# Fitting a nanobody to a Serratia putative quinol monooxygenase

An aspartate sat on a loop just past a helix, a negative charge at the edge of a largely hydrophobic patch. It was the most distinctive residue of this site on the target, a putative quinol monooxygenase from Serratia. All structures and binding effects described here were inferred by computation, and none was measured.

Target sequence: MEVRVIATLQAKPDSIEVVSDAVHEIIEASRLEVGNLQYDLHRDMDQPGTFVFFERWASSEALEKHNATEHFKRFVSQVDGKLEALDIKKLKKIA

Starting nanobody: EVQLVESGGGLVEAGGSLRLSCVASGLDFPFVEMAWFRQVPGQEREFVSHIGLTNARTYYADSVKGRFTISRDNAKNAMYLQMNELKPDDTAVYYCAARRVRRDQGLGPESYEFWGQGTQVTVSS

Structure prediction before any mutation:
């Protein structure tokens, strides 16, 4: 069953560039994962340091494999301590 | 439902070692920060150690620096506390705690959203 993810990352003011680089860097490898159906980065139109991913994964197993990849681990290491807020919503499409 | 389950407590002689474990479920574990607190009956919970999203960001209470090491294994949804050179004053119930990343968070117990049931550590002299 498809899992949809909305991930919102709000960078600390002094870390916007570092967080921006990290969120851009993870895209290509994530899109190449077998179970990835969508991996799109957005910037909040009103908050310059806030980034949002829209993700679709073929299954919960695919998302678990994503969280175990080296590119995901590198991403976590790059943003650790650099965020004012981090919100992850895992969703099922219902309409 | 979020659950944090501690294990590894017990009775140990002064100078000995114990390793505590905390296994989490119901959380996006790679994206939460974690901590250990301890409590002696009749006293408030005392901060012991905190870990950020990775093993690179660790903090310790002065009373345990150099003796305790916090770590995490995100693949296992687990956090650990290695306790060396234990003293009778380390006797307490140890609690695992977790929180989402938010602005202006301190290290007091009020900053953590989720708590385990605790595991008893008893250090005999």
């Amino acid at each position: 069953m498809e899992v949809r993810v909305i991930a919102t990352l709000q960078a600390k003011p002094d870390s916007i560039e570092v967080v921006s680089d990290a969120v851009h860097e993870i895209i290509e490898a994530s899109r190449l994962e077998v179970g990835n159906l969508q991996y799109d980065l957005h910037r909040d139109m009103d908050q310059p340091g806030t980034f949002v991913f829209f993700e679709r994964w073929a299954s919960s197993e695919a998302l678990e494999k994503h969280n175990a990849t080296e590119h995901f681990k590198r991403f976590v290491s790059q943003v650790d301590g650099k965020l004012e807020a981090l919100d992850i919503k895992k969703l099922k499409k219902i309409a | 439902e979020v659950q944090l389950v501690e294990s590894g407590g017990g009775l140990v002689e002064a100078g000995g070692s114990l390793r505590l474990s905390c296994v989490a479920s119901g959380l996006d574990f790679p994206f939460v920060e974690m901590a250990w607190f301890r409590q002696v009956p009749g006293q408030e919970r005392e901060f012991v150690s905190h870990i950020g999203l990775t093993n690179a960001r660790t903090y310790y209470a002065d009373s345990v620096k150099g003796r305790f090491t916090i770590s995490r294994d995100n693949a296992k949804n687990a956090m650990y506390l290695q306790m060396n050179e234990l003293k009778p004053d380390d006797t307490a119930v140890y609690y695992c705690a977790a929180r989402r990343v938010r602005r202006d968070q301190g290290l007091g117990p009020e900053s953590y959203e989720f708590w385990g049931q605790g595991t008893q550590v008893t250090v005999s002299s």

Numbering runs sequentially along each chain, with no antibody scheme. Every residue named from 63 to 90 is the target's, and all others are the binder's.

At the start, the binder's CDR1 loop lay against the target's F72, L86 and I88. CDR2 gathered around the aspartate, D80, while CDR3 met L83, E84 and A85. A script chose the swaps, and each candidate was built on and compared with the best design so far, called the reference.

## 1. V to I at position 101

In CDR3, V101 rested against the target's L83 and A85. The mutation to isoleucine boosted predicted affinity, and this candidate became the reference.

I101 kept those contacts, reached L86 and formed a backbone-to-backbone hydrogen bond with it. The extra carbon probably helped seat the loop against the target's strand.

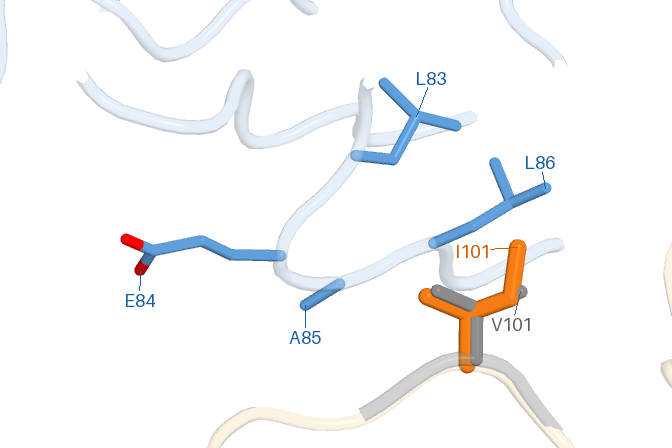
V to I at position 101, with the old side chain in gray, the new one in orange and the target's L83, E84, A85 and L86 in blue. Here and below, any dashes link polar atoms that lie close in one sampled model; the discussion ignores those that don't recur across predictions.

## 2. F to L at position 31 and R to K at position 103

F31 in CDR1 touched the target's F72, F75, L86 and I88, while R103 in CDR3 held E84 through a backbone hydrogen bond and a salt bridge. In simulations of the complex, the variant was predicted to bind more favorably than the reference, and both swaps were carried forward.

L31 gave up F75, and the binder's D28 lost touch with I88. K103 kept the backbone bond and lay against E84 without the salt bridge. The contacts did not explain the gain, and neither swap could be credited alone.

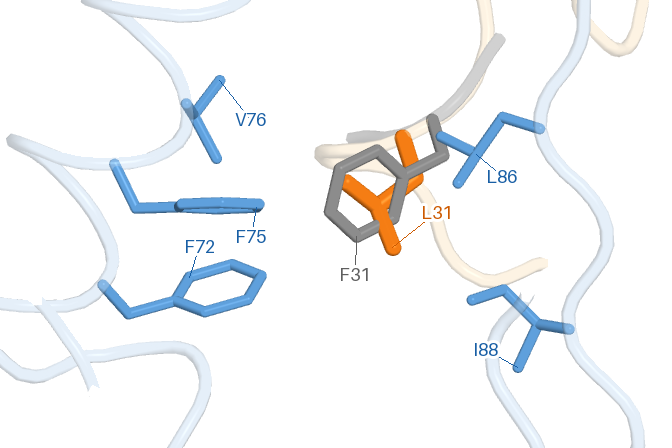
F to L at position 31, beside the target's F72, F75, L86 and I88.

## 3. L to F at position 53

L53 in CDR2 leaned on the target's V76 and D80, and its backbone hydrogen-bonded to D80. The binder bearing phenylalanine was predicted to stick worse than the reference, so leucine stayed.

F53 preserved those interactions and added V79, and the other loops gained contacts too. Nothing in this accounted for the loss, though the rigid ring may have fitted less comfortably.

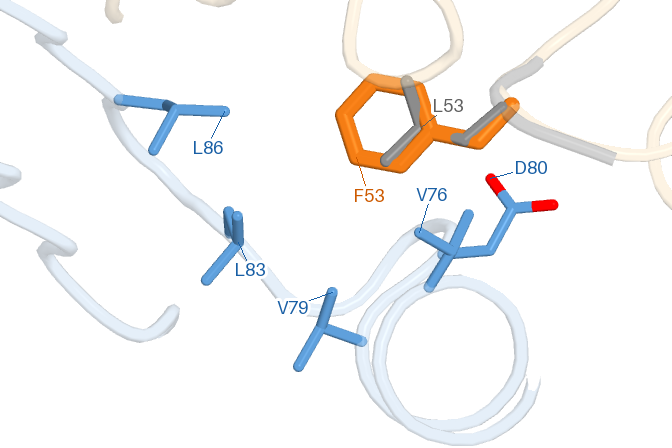
L to F at position 53, near the target's V76, V79 and D80.

## 4. R to G at position 102

R102 in CDR3 hydrogen-bonded to the backbone of the target's L86 and formed a salt bridge with D87. As I read the prediction, glycine was a large loss for binding, and it was dropped.

The complex could no longer be modelled reliably. Removing the side chain probably cost a polar anchor, and glycine's flexibility may also have loosened the loop.

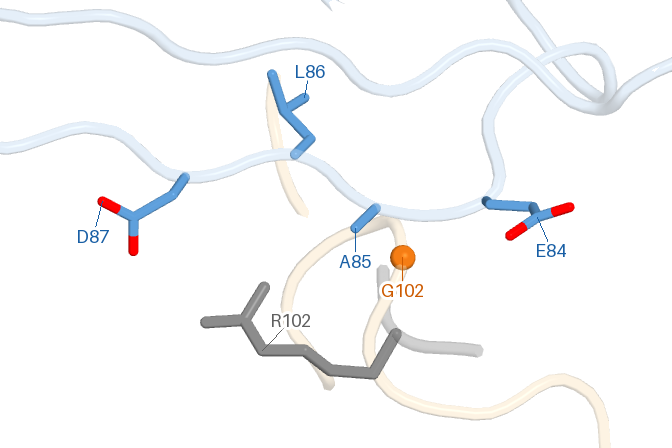
R to G at position 102, laid onto the earlier design's pose beside the target's E84, A85, L86 and D87.

## 5. L to S at position 53

L53 supplied CDR2 with a hydrophobic side chain against the target's V76 and D80. For this binder, serine severely hindered predicted binding, and the reference stood.

No trustworthy bound arrangement emerged. Small, polar serine presumably could not cover the greasy surface around V76 as leucine had.

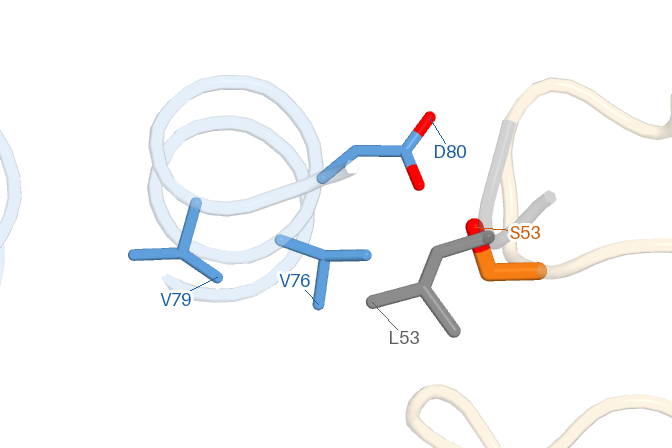
L to S at position 53, with the target's V76, V79 and D80.

## 6. L to M at position 31 and L to A at position 53

L31 contacted the target's F72, L86 and I88, and L53 met V76 and D80. The double mutation badly compromised computed affinity and was discarded.

The model found no dependable placement for the nanobody. Given the serine result, shortening position 53 was the likelier cause, although methionine's share could not be separated.

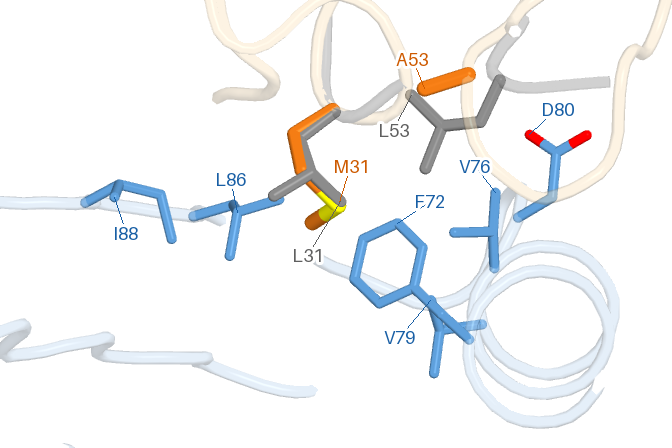
L to M at position 31 and L to A at position 53, laid onto the earlier design's pose near the target's F72, V76, D80 and I88.

## 7. D to Y at position 28 and R to N at position 57

D28 in CDR1 formed a salt bridge with the target's K90. R57 in CDR2 formed another with D80 and also touched G81. In simulations, the variant showed more favorable predicted binding than the reference and took its place.

Y28 lay against I88 and K90 and hydrogen-bonded to N67, while N57 touched D80 and hydrogen-bonded to it. Exposed salt bridges often contribute little, so the new packing and hydrogen bonds plausibly outweighed them. Neither swap was tested alone.

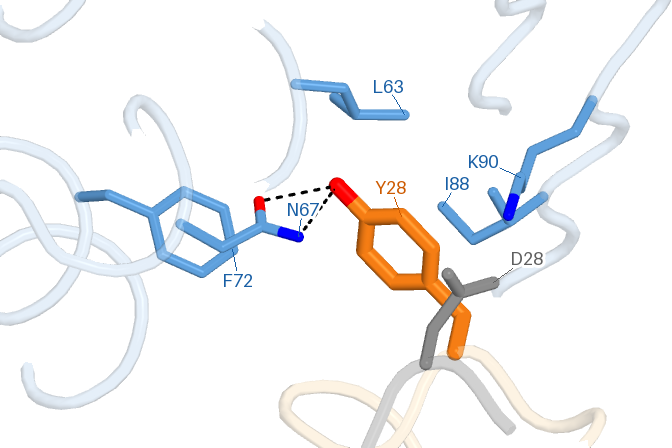
D to Y at position 28, among the target's N67, I88 and K90.

## 8. L to W at position 53 and I to L at position 101

L53 sat on the target's V76 and D80, and I101 lined L83, A85 and L86. The binder bearing both swaps was expected to stick far worse than the reference, and neither was kept.

W53 spread onto V79, L83 and L86. L101 retained the backbone bond to L86 but traded packing there for E84. The binder's L31 also lost I88, and its T54 lost V76, suggesting that bulky tryptophan may have displaced its neighbors.

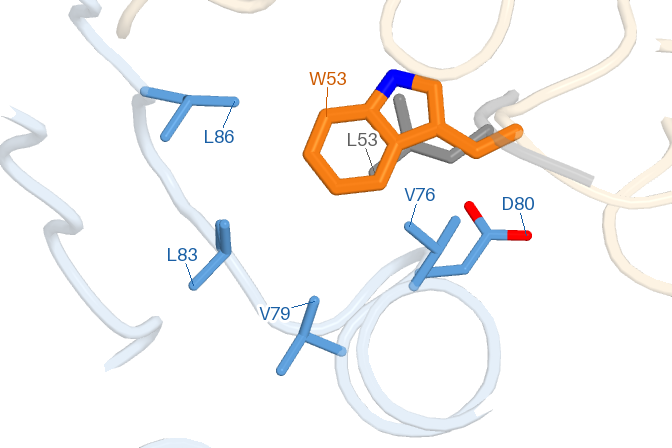
L to W at position 53, with the target's V76, V79, D80, L83 and L86.

## 9. N to Y at position 57 and K to R at position 103

N57 hydrogen-bonded to the target's D80. K103 held E84, by now with a salt bridge as well. The way I saw it, the pair was a predicted loss for binding, so the reference remained.

R103 reproduced lysine's contacts. Y57 touched D80 and G81 without the hydrogen bond, and the binder's T54 slipped off S77. That pointed tentatively to a poorer fit around the aspartate.

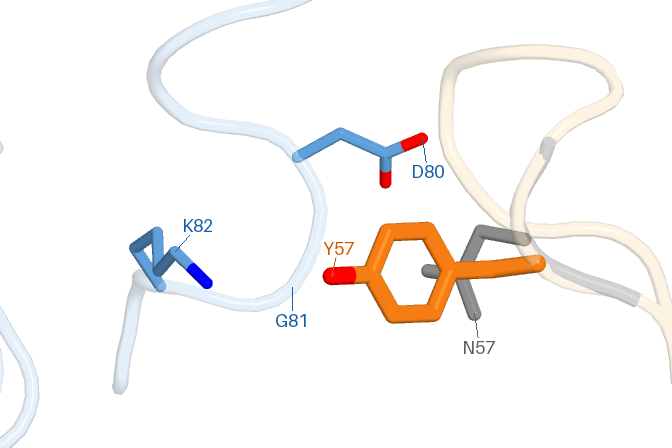
N to Y at position 57, next to the target's D80, G81 and K82.

## 10. L to F at position 53

This swap returned in a binder now carrying Y28 and N57, where L53 still touched the target's V76 and D80. For this binder, phenylalanine was roughly binding-neutral in the model, and leucine was retained.

F53 again added V79, and CDR1 and CDR3 picked up contacts without evident benefit. Set beside candidate 3, this suggested that tolerance for the ring depended on the rest of the interface.

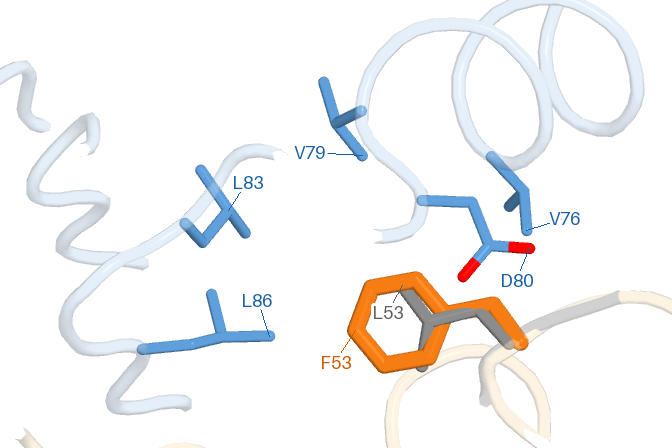
L to F at position 53, alongside the target's V76, V79 and D80.

## 11. Y to F at position 28 and R to Y at position 102

Y28 hydrogen-bonded to the target's N67 and rested on I88 and K90, while R102 bonded to the L86 backbone. The mutations compromised predicted affinity and were left behind.

F28 touched N67 and I88 with no hydrogen bond, and Y102 only grazed E84 and A85. Each position had lost a polar link, and either could have mattered.

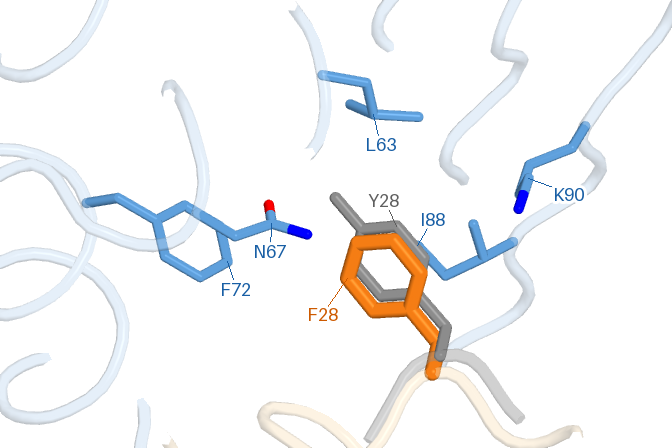
Y to F at position 28, near the target's N67, I88 and K90.

## 12. L to Y at position 53

Tyrosine replaced the CDR2 leucine that lay against the target's V76 and D80. In simulations, this variant was predicted to bind far less favorably than the reference and was set aside.

Y53 made the same contacts as phenylalanine. Elsewhere CDR1 gained some, but the binder's L31 lost F72, T54 lost V76 and I101 lost its packing against L86. Accommodating the extra hydroxyl in a hydrophobic spot may have shifted the whole interface.

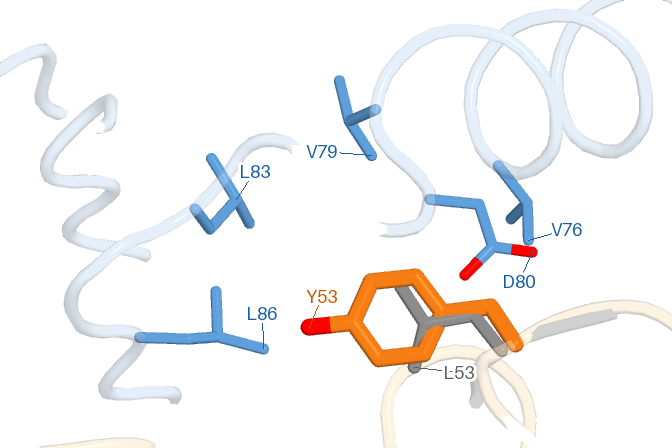
L to Y at position 53, facing the target's V76, V79 and D80.

## 13. Y to A at position 28 and L to F at position 31

In CDR1, Y28 engaged the target's N67, I88 and K90, and L31 touched F72, L86 and I88. The binder bearing these swaps was predicted to stick worse than the reference, which stayed in place.

A28 made no lasting contact. F31 kept leucine's partners and added V76, as did the binder's P30, but this apparently could not make up for the missing tyrosine.

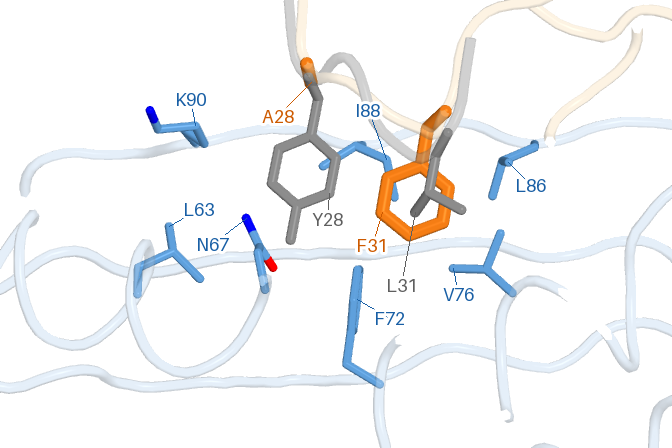
Y to A at position 28 and L to F at position 31, with the target's N67, F72, V76, L86, I88 and K90.

## 14. G to E at position 52

G52 in CDR2 only brushed the target's D80. To my eye, glutamate was a loss for modelled binding, and glycine stayed.

E52 brought a negative charge close to D80, and the binder's T54 lost contact with S77. Repulsion between the carboxylates was the likely reason, perhaps compounded by crowding.

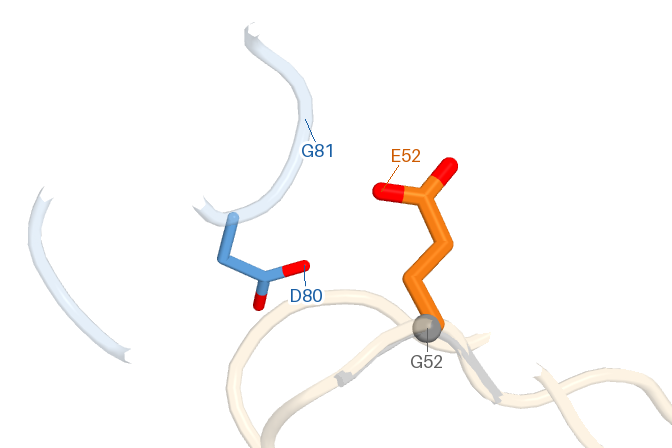
G to E at position 52, beside the target's D80 and G81.

## 15. Y to F at position 28 and N to D at position 57

Y28 and N57 hydrogen-bonded to the target's N67 and D80, respectively. For this binder, the swaps hindered predicted binding and were not adopted.

F28 touched L63, N67, F72 and I88 but lacked the hydroxyl that had bonded to N67. D57 replaced a hydrogen bond with a like charge beside D80. Both changes plausibly contributed.

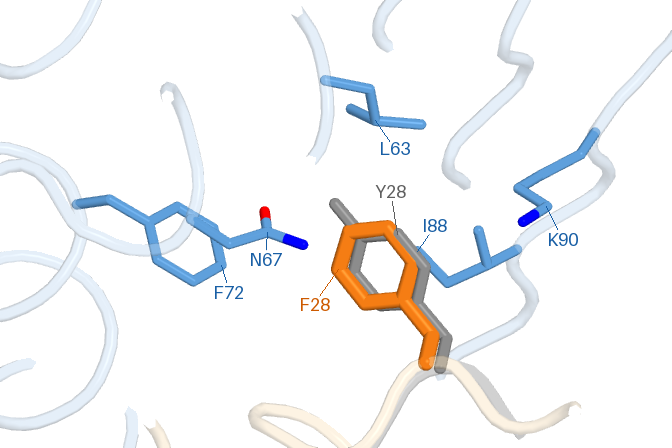
Y to F at position 28, among the target's L63, N67, F72 and I88.

## 16. L to S at position 53 and I to K at position 101

L53 covered the target's V76 and D80, and I101 covered L83, A85 and L86. Together the mutations sharply compromised computed affinity, leaving the reference unchanged.

The binding geometry was too uncertain to interpret. Serine alone had done similar damage earlier, so lysine's effect remained unknown, though a charge seemed ill suited to those nonpolar partners.

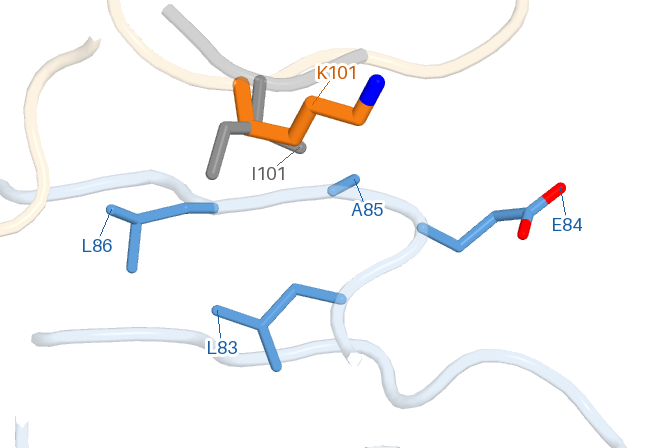
I to K at position 101, with the target's L83, E84, A85 and L86.

## 17. L to F at position 31 and I to V at position 101

These swaps restored starting residues where L31 met the target's F72, L86 and I88, and I101 met L83, A85 and L86. In simulations, the variant showed less favorable computed binding than the reference and was not kept.

F31 added F75 and V76. V101 kept the packing but lost the backbone bond to L86. This mirrored candidate 1 and made valine a reasonable suspect, without clearing phenylalanine.

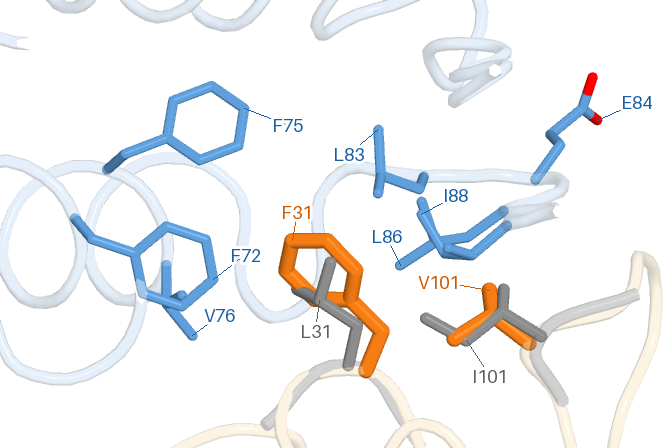
L to F at position 31 and I to V at position 101, near the target's F72, F75, L83, A85, L86 and I88.

## The final design and what this target wanted

Candidate 7 was the best overall, with a confidently modelled interface and far better predicted binding than the start. Its accumulated swaps gave it Y28, L31, N57, I101 and K103.

Final nanobody: EVQLVESGGGLVEAGGSLRLSCVASGLYFPLVEMAWFRQVPGQEREFVSHIGLTNANTYYADSVKGRFTISRDNAKNAMYLQMNELKPDDTAVYYCAARRIRKDQGLGPESYEFWGQGTQVTVSS

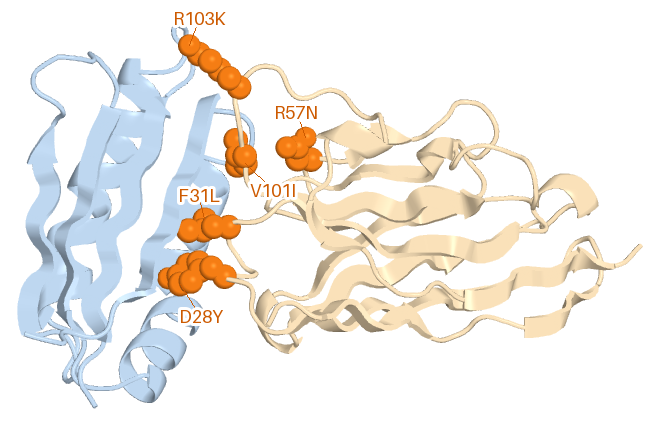
The whole final complex, with the target in pale blue, the binder in pale orange and the side chains that differ from the start as orange spheres.

In CDR1, the predictions favored tyrosine at 28, offering a ring for the target's I88 and K90 and a hydroxyl for N67. P30 and L31 supplied hydrophobic cover around F72. The preferences at 28 and 31 rested on paired swaps only.

In CDR2, they favored a medium-sized hydrophobic residue at 53, where nothing tried beat leucine, and neutral hydrogen-bonding partners for the target's D80 in T54 and N57. In CDR3, they favored isoleucine at 101 along the target's strand and arginine at 102 to reach the L86 backbone. Lysine was carried at 103 beside E84, though arginine could make the same contacts.

The predictions argued against acidic residues near D80, glycine at 102, and small, polar or very bulky side chains at 53. They also gave no reason to chase contacts for their own sake, since several candidates touched more of the target and fared no better.